# Side-chain swaps in a minibinder against a Fusobacterium Panacea domain protein

The target is the antitoxin SocA-like Panacea domain-containing protein of Fusobacterium nucleatum, possibly just one domain of it.

Target sequence: MIYNIFKRSVKNMEKILNVAEYIFKEYYRISGEYIDEMKLQKLLYFSQRESLAILNKPMFSENFEGWKYGPVSREVRTYFTPKDGITTNTEDIKSENKYIINNIILEYGSLAS

Starting minibinder, 87 residues: MSVVIDESMSIEELIEGLEKAYDELREIIEKGGPKEAEAARKYVLIQLVIAVKRYEKLEEKGLSEEEERRFKKAFDRVYLVVRGLED

Backbone model:
Amino acid sequence: MIYNIFKRSVKNMEKILNVAEYIFKEYYRISGEYIDEMKLQKLLYFSQRESLAILNKPMFSENFEGWKYGPVSREVRTYFTPKDGITTNTEDIKSENKYIINNIILEYGSLAS
Amino acid sequence: MSVVIDESMSIEELIEGLEKAYDELREIIEKGGPKEAEAARKYVLIQLVIAVKRYEKLEEKGLSEEEERRFKKAFDRVYLVVRGLED
């Protein structure tokens, strides 16, 4: 019984590519500059960490891998291009997750990649 | 926490991983400090997300009723500890 409720929660989590596209667009809107992939990956990681800290739940279900420069999502790497963002179809994300991401962009967006 | 649920596990490995996660999480909650316990809960919550995704792929290929029952029992036990809802 608990499994079925949690499974629905997992299915309702954001897709990482939708979050990535939101960060790409919002970073440009705030800073006037295009985010690079390394900073995008860091902001994704921080967004997930913040969702766990504040909401006690993951924002998205996809995993990061350990890399020389920190956690990396291969899916994001595959579809992200400079200046065009995520090159496959994406959907809008929930407002509660936008709030978290906006704070992450403002707090960590100036950090070096 | 040493338990890592991954996307290549057999159904038996998955069930055993959940049982190990339960034991390790209970021990950390009982013997660790508050910050360590909270970190362990969050880590295990991520492992449960992975477990759901792997279980669904295994279920698509066919599982016995006993395998399904064992998985759901192991999953539910871990989840209750993660949420602090155990008896």

The site on the target includes a helix bearing Ile2, Tyr3, Phe6, Lys7 and Val10, with Met13 just beyond it. Another helix supplies Leu52 and Ala53, and the loop after it presents Pro58, Ser61 and Asn63. The binder meets this surface with its helices 2 and 3.

The structures and outcomes here are computational: all are predicted, not measured in an assay. Each variant is made from the running best and compared with it, beginning with the starting design.

## 1. What does V49L do in the binder's helix 2?

V49L is strongly disfavored by the calculation. Binder Val49 sits at the center of the site, against target Phe6, Val10, Met13, Pro58 and Ser61. With leucine, the binder cannot be placed reliably. A position this enclosed probably has no room for an extra carbon and a different branching pattern.

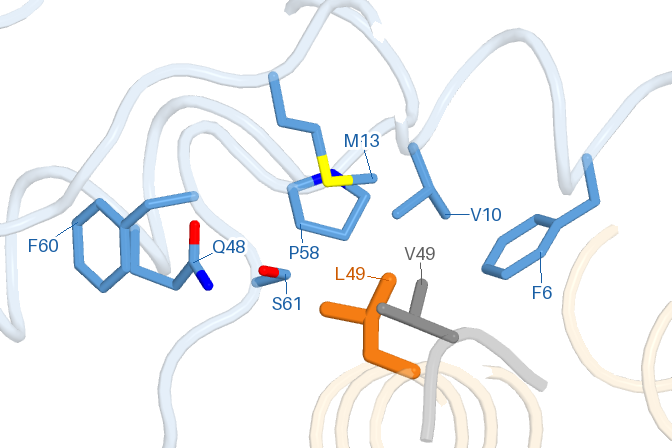
V49L, with the old side chain in gray, the new one in orange, and target residues including Phe6, Val10, Met13 and Pro58 in blue. Dashes in these pictures mark polar contacts in a single prediction; the description keeps to bonds found in a majority of the models.

## 2. How does L45E fare, one turn earlier?

The modelled interaction gets much weaker with L45E. Binder Leu45 rests against target Phe6, Leu52 and Pro58, while the glutamate variant has no dependable bound arrangement. Those nonpolar neighbors would likely offer a carboxylate little in exchange for the water it must shed.

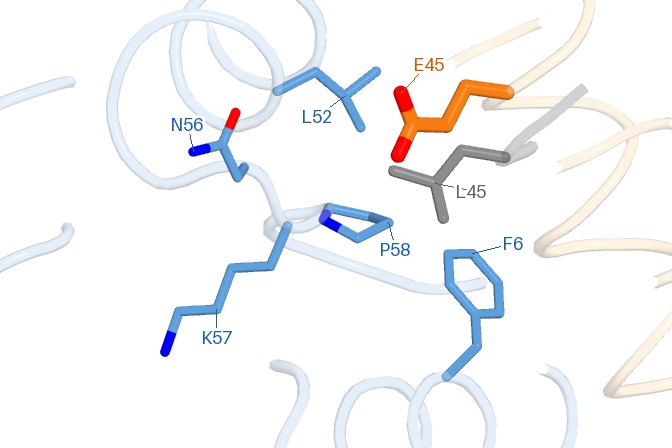
L45E beside target Phe6, Leu52 and Pro58.

## 3. What follows from F75L in helix 3?

The calculation disfavors F75L. Binder Phe75 lies against the rings of target Tyr3 and Phe6, and the complex becomes uncertain without it. Leucine is also hydrophobic, so the size or flat face of the ring seems to matter.

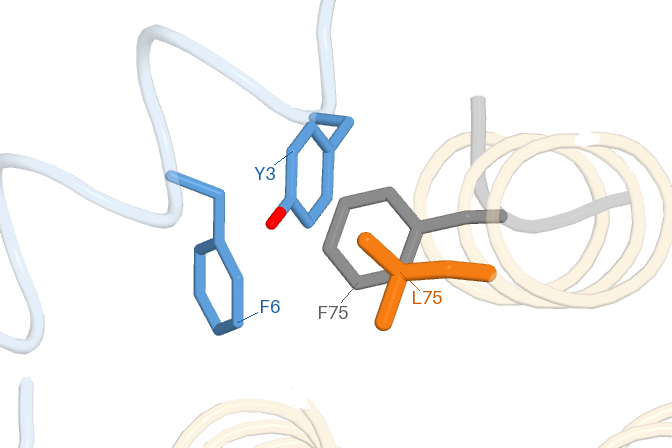
F75L with target Tyr3 and Phe6.

## 4. What is the effect of D76A, next along the helix?

D76A weakens the modelled interaction. Binder Asp76 contacts target Ile2 and hydrogen-bonds to the backbone of target Tyr3. Alanine's methyl group cannot make that bond, and the variant's placement is unresolved. Losing a polar group near the start of the target helix may be the cost.

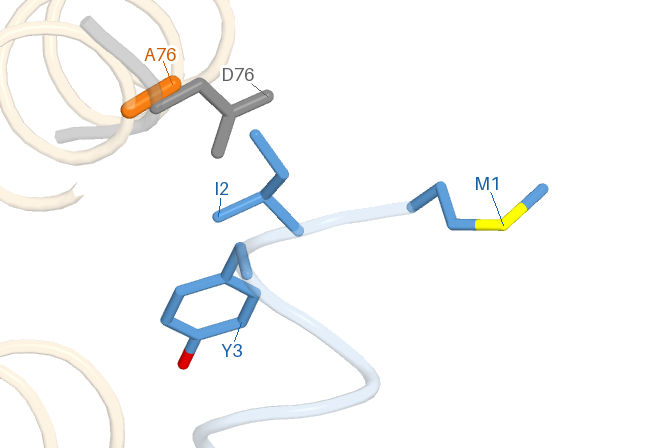
D76A near target Met1, Ile2 and Tyr3.

## 5. How does helix 2 respond to K53Y?

K53Y is disfavored by the calculation. Binder Lys53 only grazes target Ser61 and Glu62, yet tyrosine leaves the binder without a well-defined position. Such light contacts explain little, though a rigid, bulky ring may fit poorly beside this polar loop.

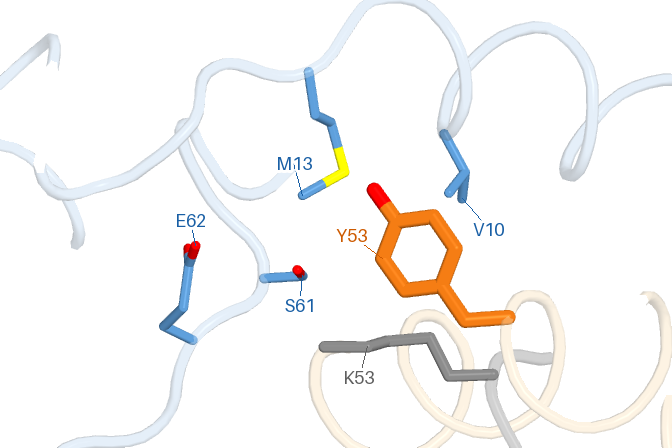
K53Y with target Val10, Met13, Ser61 and Glu62.

## 6. What happens with the polar swap I46Q?

I46Q leaves the modelled interaction about the same and is not carried forward. In helix 2, binder Ile46 touches target Leu52 and Pro58, whereas glutamine keeps only Leu52. Elsewhere, binder Glu56 gains a hydrogen bond to target Tyr3, and binder Asp76 loses its bond to that residue's backbone. Position 46 appears to tolerate a neutral polar group, perhaps because glutamine's methylenes still provide some packing.

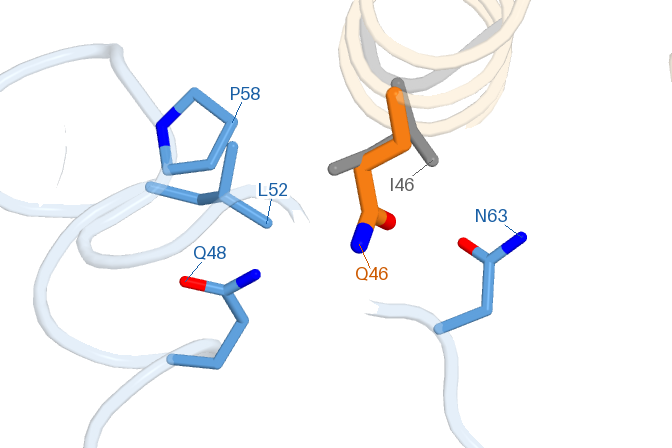
I46Q among target Gln48, Leu52, Pro58 and Asn63.

## 7. What comes of L48W in the same helix?

L48W makes the modelled interaction far weaker. Binder Leu48 leans on target Phe6, and no trustworthy complex emerges with tryptophan. Binder Leu45, Val49, Val52, Phe75 and Tyr79 already surround that ring, so a large indole probably overcrowds it.

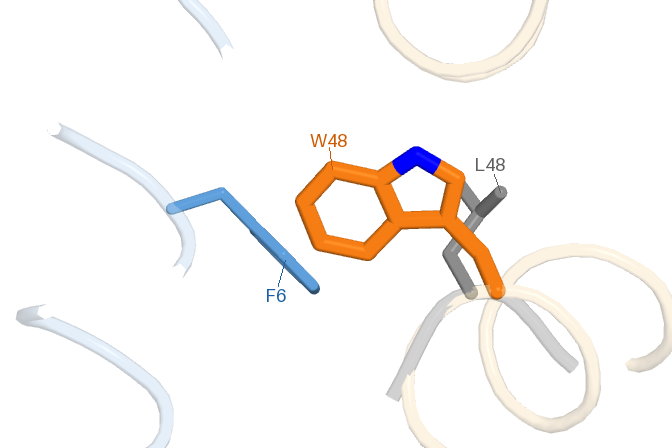
L48W near target Phe6, with the variant laid onto the earlier design's pose.

## 8. Back in helix 3, what does D76S do?

The calculation is essentially indifferent to D76S, so the starting design remains the running best. Serine only brushes target Ile2 and lacks aspartate's bond to the target Tyr3 backbone, while binder Glu56 gains a hydrogen bond to Tyr3. The backbone bond therefore looks dispensable. Since alanine is disfavored here, polarity may count for more than that particular contact.

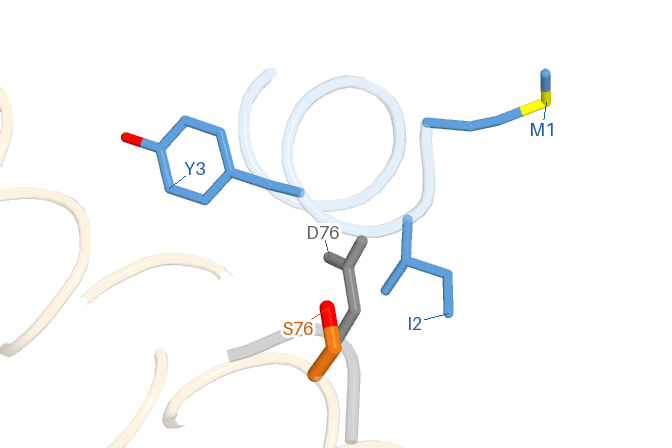
D76S alongside target Met1, Ile2 and Tyr3.

## 9. How does I46L, an exchange of isomers, turn out?

I46L is favored by the calculation, and this variant becomes the running best. Binder Leu46 meets target Leu52 and Pro58 just as isoleucine does, so the contacts do not explain the gain. Moving the branch away from the backbone may improve the fit, and leucine generally suits a helix better.

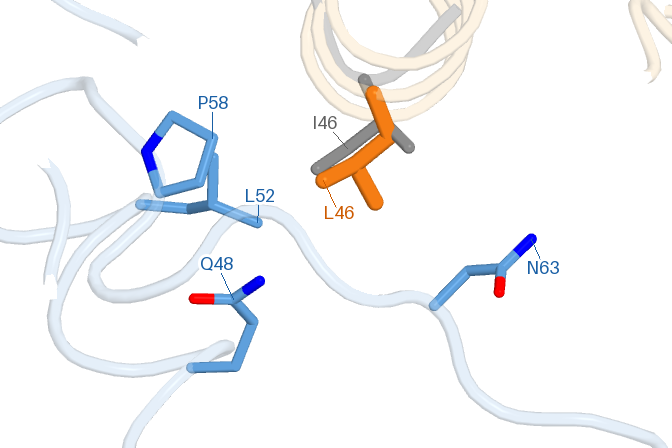
I46L with target Gln48, Leu52, Pro58 and Asn63.

## 10. With Leu46 in place, what does K53M do?

The modelled interaction weakens sharply with K53M. Binder Lys53 still just skims target Ser61 and Glu62, and the methionine variant cannot be positioned with any certainty. Methionine is flexible and similar to lysine in size, so bulk alone cannot explain both this result and K53Y. A shared explanation may be that the position prefers a strongly polar side chain.

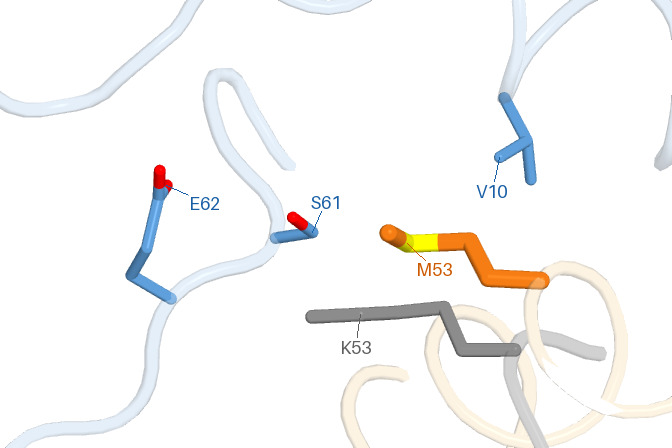
K53M near target Val10, Ser61 and Glu62.

## 11. How does L45E behave next to Leu46?

L45E is again heavily disfavored. In the running best, binder Leu45 contacts target Phe6 and Pro58, and glutamate once more leaves the bound arrangement in doubt. Changing the neighbor apparently does nothing to make this nonpolar patch accept a charge.

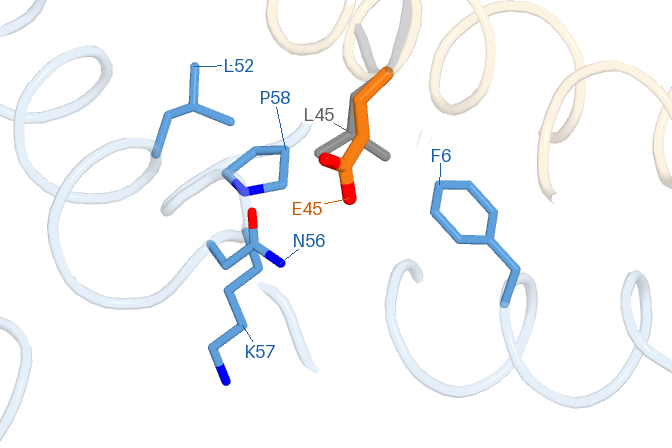
L45E with target Phe6, Leu52, Asn56, Lys57 and Pro58.

## 12. What do K53M and E56K do together?

Together, K53M and E56K make the modelled interaction much weaker. Before these helix 2 swaps, binder Lys53 lightly touches target Ser61 and Glu62, and binder Glu56 lies against target Lys7. Afterward, no contacts can be trusted. A new lysine could repel target Lys7, but K53M is already very damaging alone, so the part E56K plays is unknown.

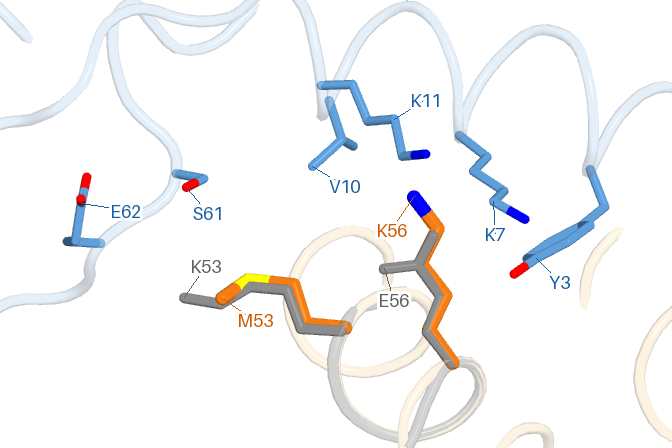
K53M and E56K laid onto the earlier design's pose, with target Tyr3, Lys7, Lys11, Ser61 and Glu62.

## 13. What results from pairing L45P with E59R?

L45P with E59R is strongly disfavored by the calculation. Binder Leu45 engages target Phe6 and Pro58, while binder Glu59, further along helix 2, has no consistent partner on the target. The variant yields no reliable complex. Proline is the likelier cause, since it removes leucine's reach and disrupts helical hydrogen bonding, but neither swap is tested alone.

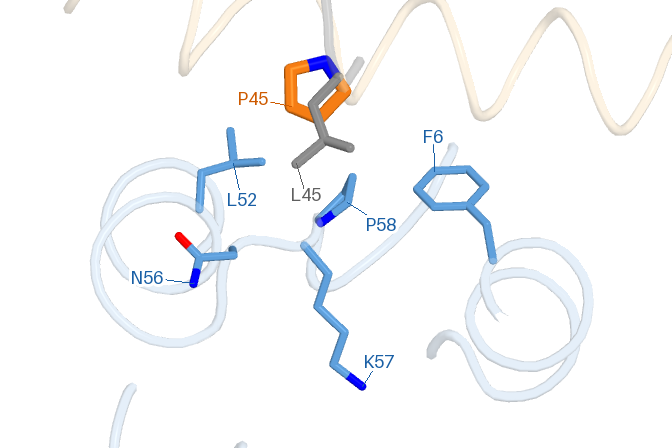
L45P near target Phe6, Leu52 and Pro58.

## 14. What does I50Y change in helix 2?

The modelled interaction gets stronger with I50Y, which joins I46L in the running best. Binder Ile50 scarcely reaches target Asn63, whereas tyrosine both rests against it and hydrogen-bonds to it. Binder Val49 also gains contact with target Pro58, and binder Lys53 with target Ser61. A longer side chain with a hydroxyl tip plausibly spans the gap to this polar loop.

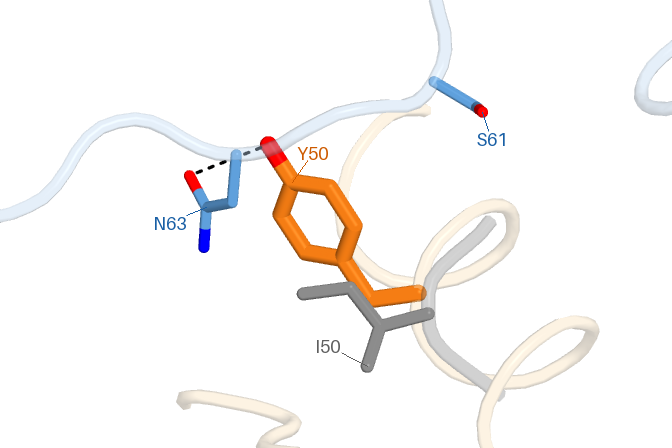
I50Y with target Ser61 and Asn63.

## 15. What happens when Y55F removes a hydroxyl?

Y55F makes little difference to the calculation and is not kept. Either ring at this helix 2 position sits against target Tyr3, and the variant adds a hydrogen bond from binder Lys53 to target Ser61. The ring appears to do the work, with little help from the hydroxyl.

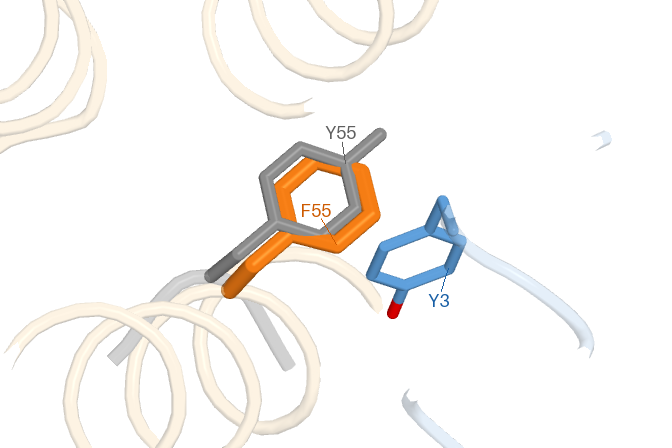
Y55F beside target Tyr3.

## 16. How does K42P play out, earlier in helix 2?

K42P greatly weakens the modelled interaction. Binder Lys42 contacts target Leu52 and Ala53 and hydrogen-bonds to the Leu52 backbone, whereas proline touches target Arg49 instead. Binder Arg41 gains hydrogen bonds to target Asn56 and the Ala53 backbone. Meanwhile, binder Leu45 trades target Phe6 for Leu52, and binder Leu46 loses target Pro58. Proline seems to shift the helix, and the new bonds apparently cannot repay the lost packing.

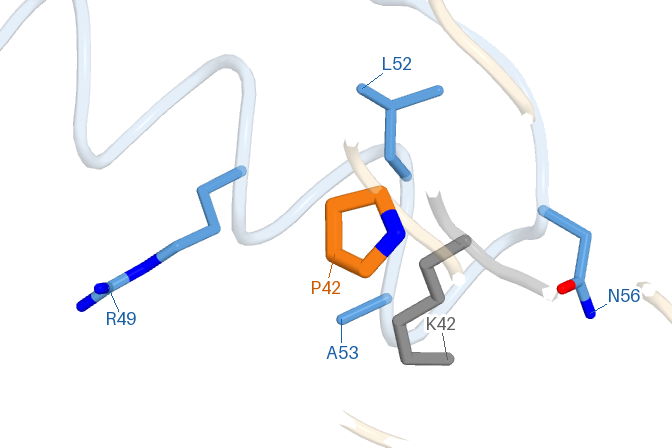
K42P among target Arg49, Leu52, Ala53 and Asn56.

## 17. What is the joint effect of K53N and K72F?

K53N with K72F is favored by the calculation, and both enter the running best. In helix 2, binder Asn53 keeps the hydrogen bond that Lys53 by now makes to the target Ser61 backbone, though it loses the packing there. In helix 3, binder Phe72 replaces lysine against target Tyr3. Binder Lys42 gains a hydrogen bond to the target Ala53 backbone and binder Glu56 gains one to target Tyr3, while binder Asp76 loses its bond to the Tyr3 backbone.

Phenylalanine may offer Tyr3 a better surface while asparagine preserves polarity beside the loop. Neither swap is isolated, so the credit belongs to the pair.

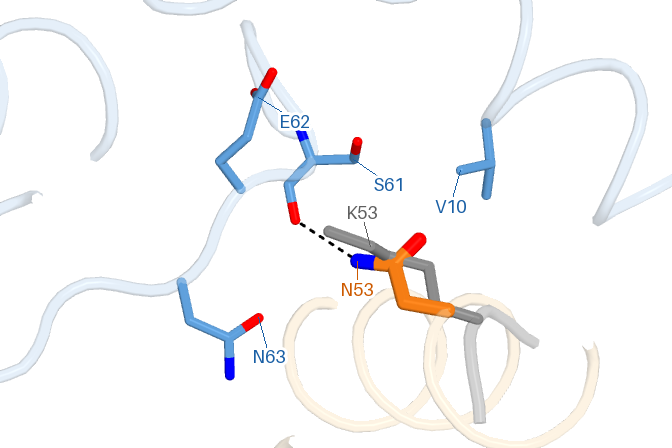
K53N with target Val10, Ser61, Glu62 and Asn63.

## The resulting design

The overall best carries I46L, I50Y, K53N and K72F. Its modelled interaction is far stronger than the starting design's, and its interface is predicted with confidence.

Final sequence: MSVVIDESMSIEELIEGLEKAYDELREIIEKGGPKEAEAARKYVLLQLVYAVNRYEKLEEKGLSEEEERRFFKAFDRVYLVVRGLED

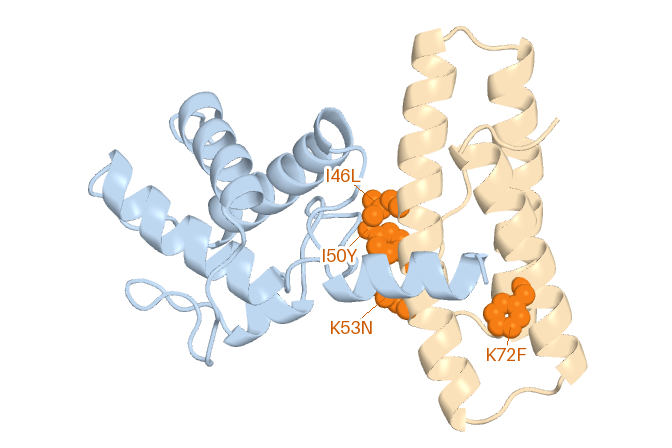
The whole final complex, with the target in pale blue, the binder in pale orange and the side chains that differ from the start as orange spheres.

## What does this target want from a binder?

The predictions favor a closely fitted hydrophobic center. Binder Leu45, Leu48, Val49 and Val52 gather around target Phe6, and binder Leu46 covers target Pro58. Leucine is preferred at position 46, although glutamine does about as well there as isoleucine.

Around target Tyr3, the favored design places aromatic rings at binder positions 55, 71, 72 and 75, with either tyrosine or phenylalanine serving at 55. Binder Tyr79 and Leu80 cover target Ile2. The roles of binder positions 52, 71, 79 and 80 rest on modelled contacts alone, since no variant changes them.

At the edges, the predictions favor polar groups. Binder Lys42 bonds to the target backbone at Leu52 and Ala53, binder Tyr50 reaches target Asn63, and binder Glu56 forms a salt bridge with target Lys7. Binder position 53 takes lysine or, alongside Phe72, asparagine, and position 76 takes aspartate or serine.

The calculations argue against a negative charge at binder position 45, extra bulk at 48 or 49, methionine or tyrosine at 53, loss of the ring at 75, alanine at 76, and proline along the contact face of helix 2.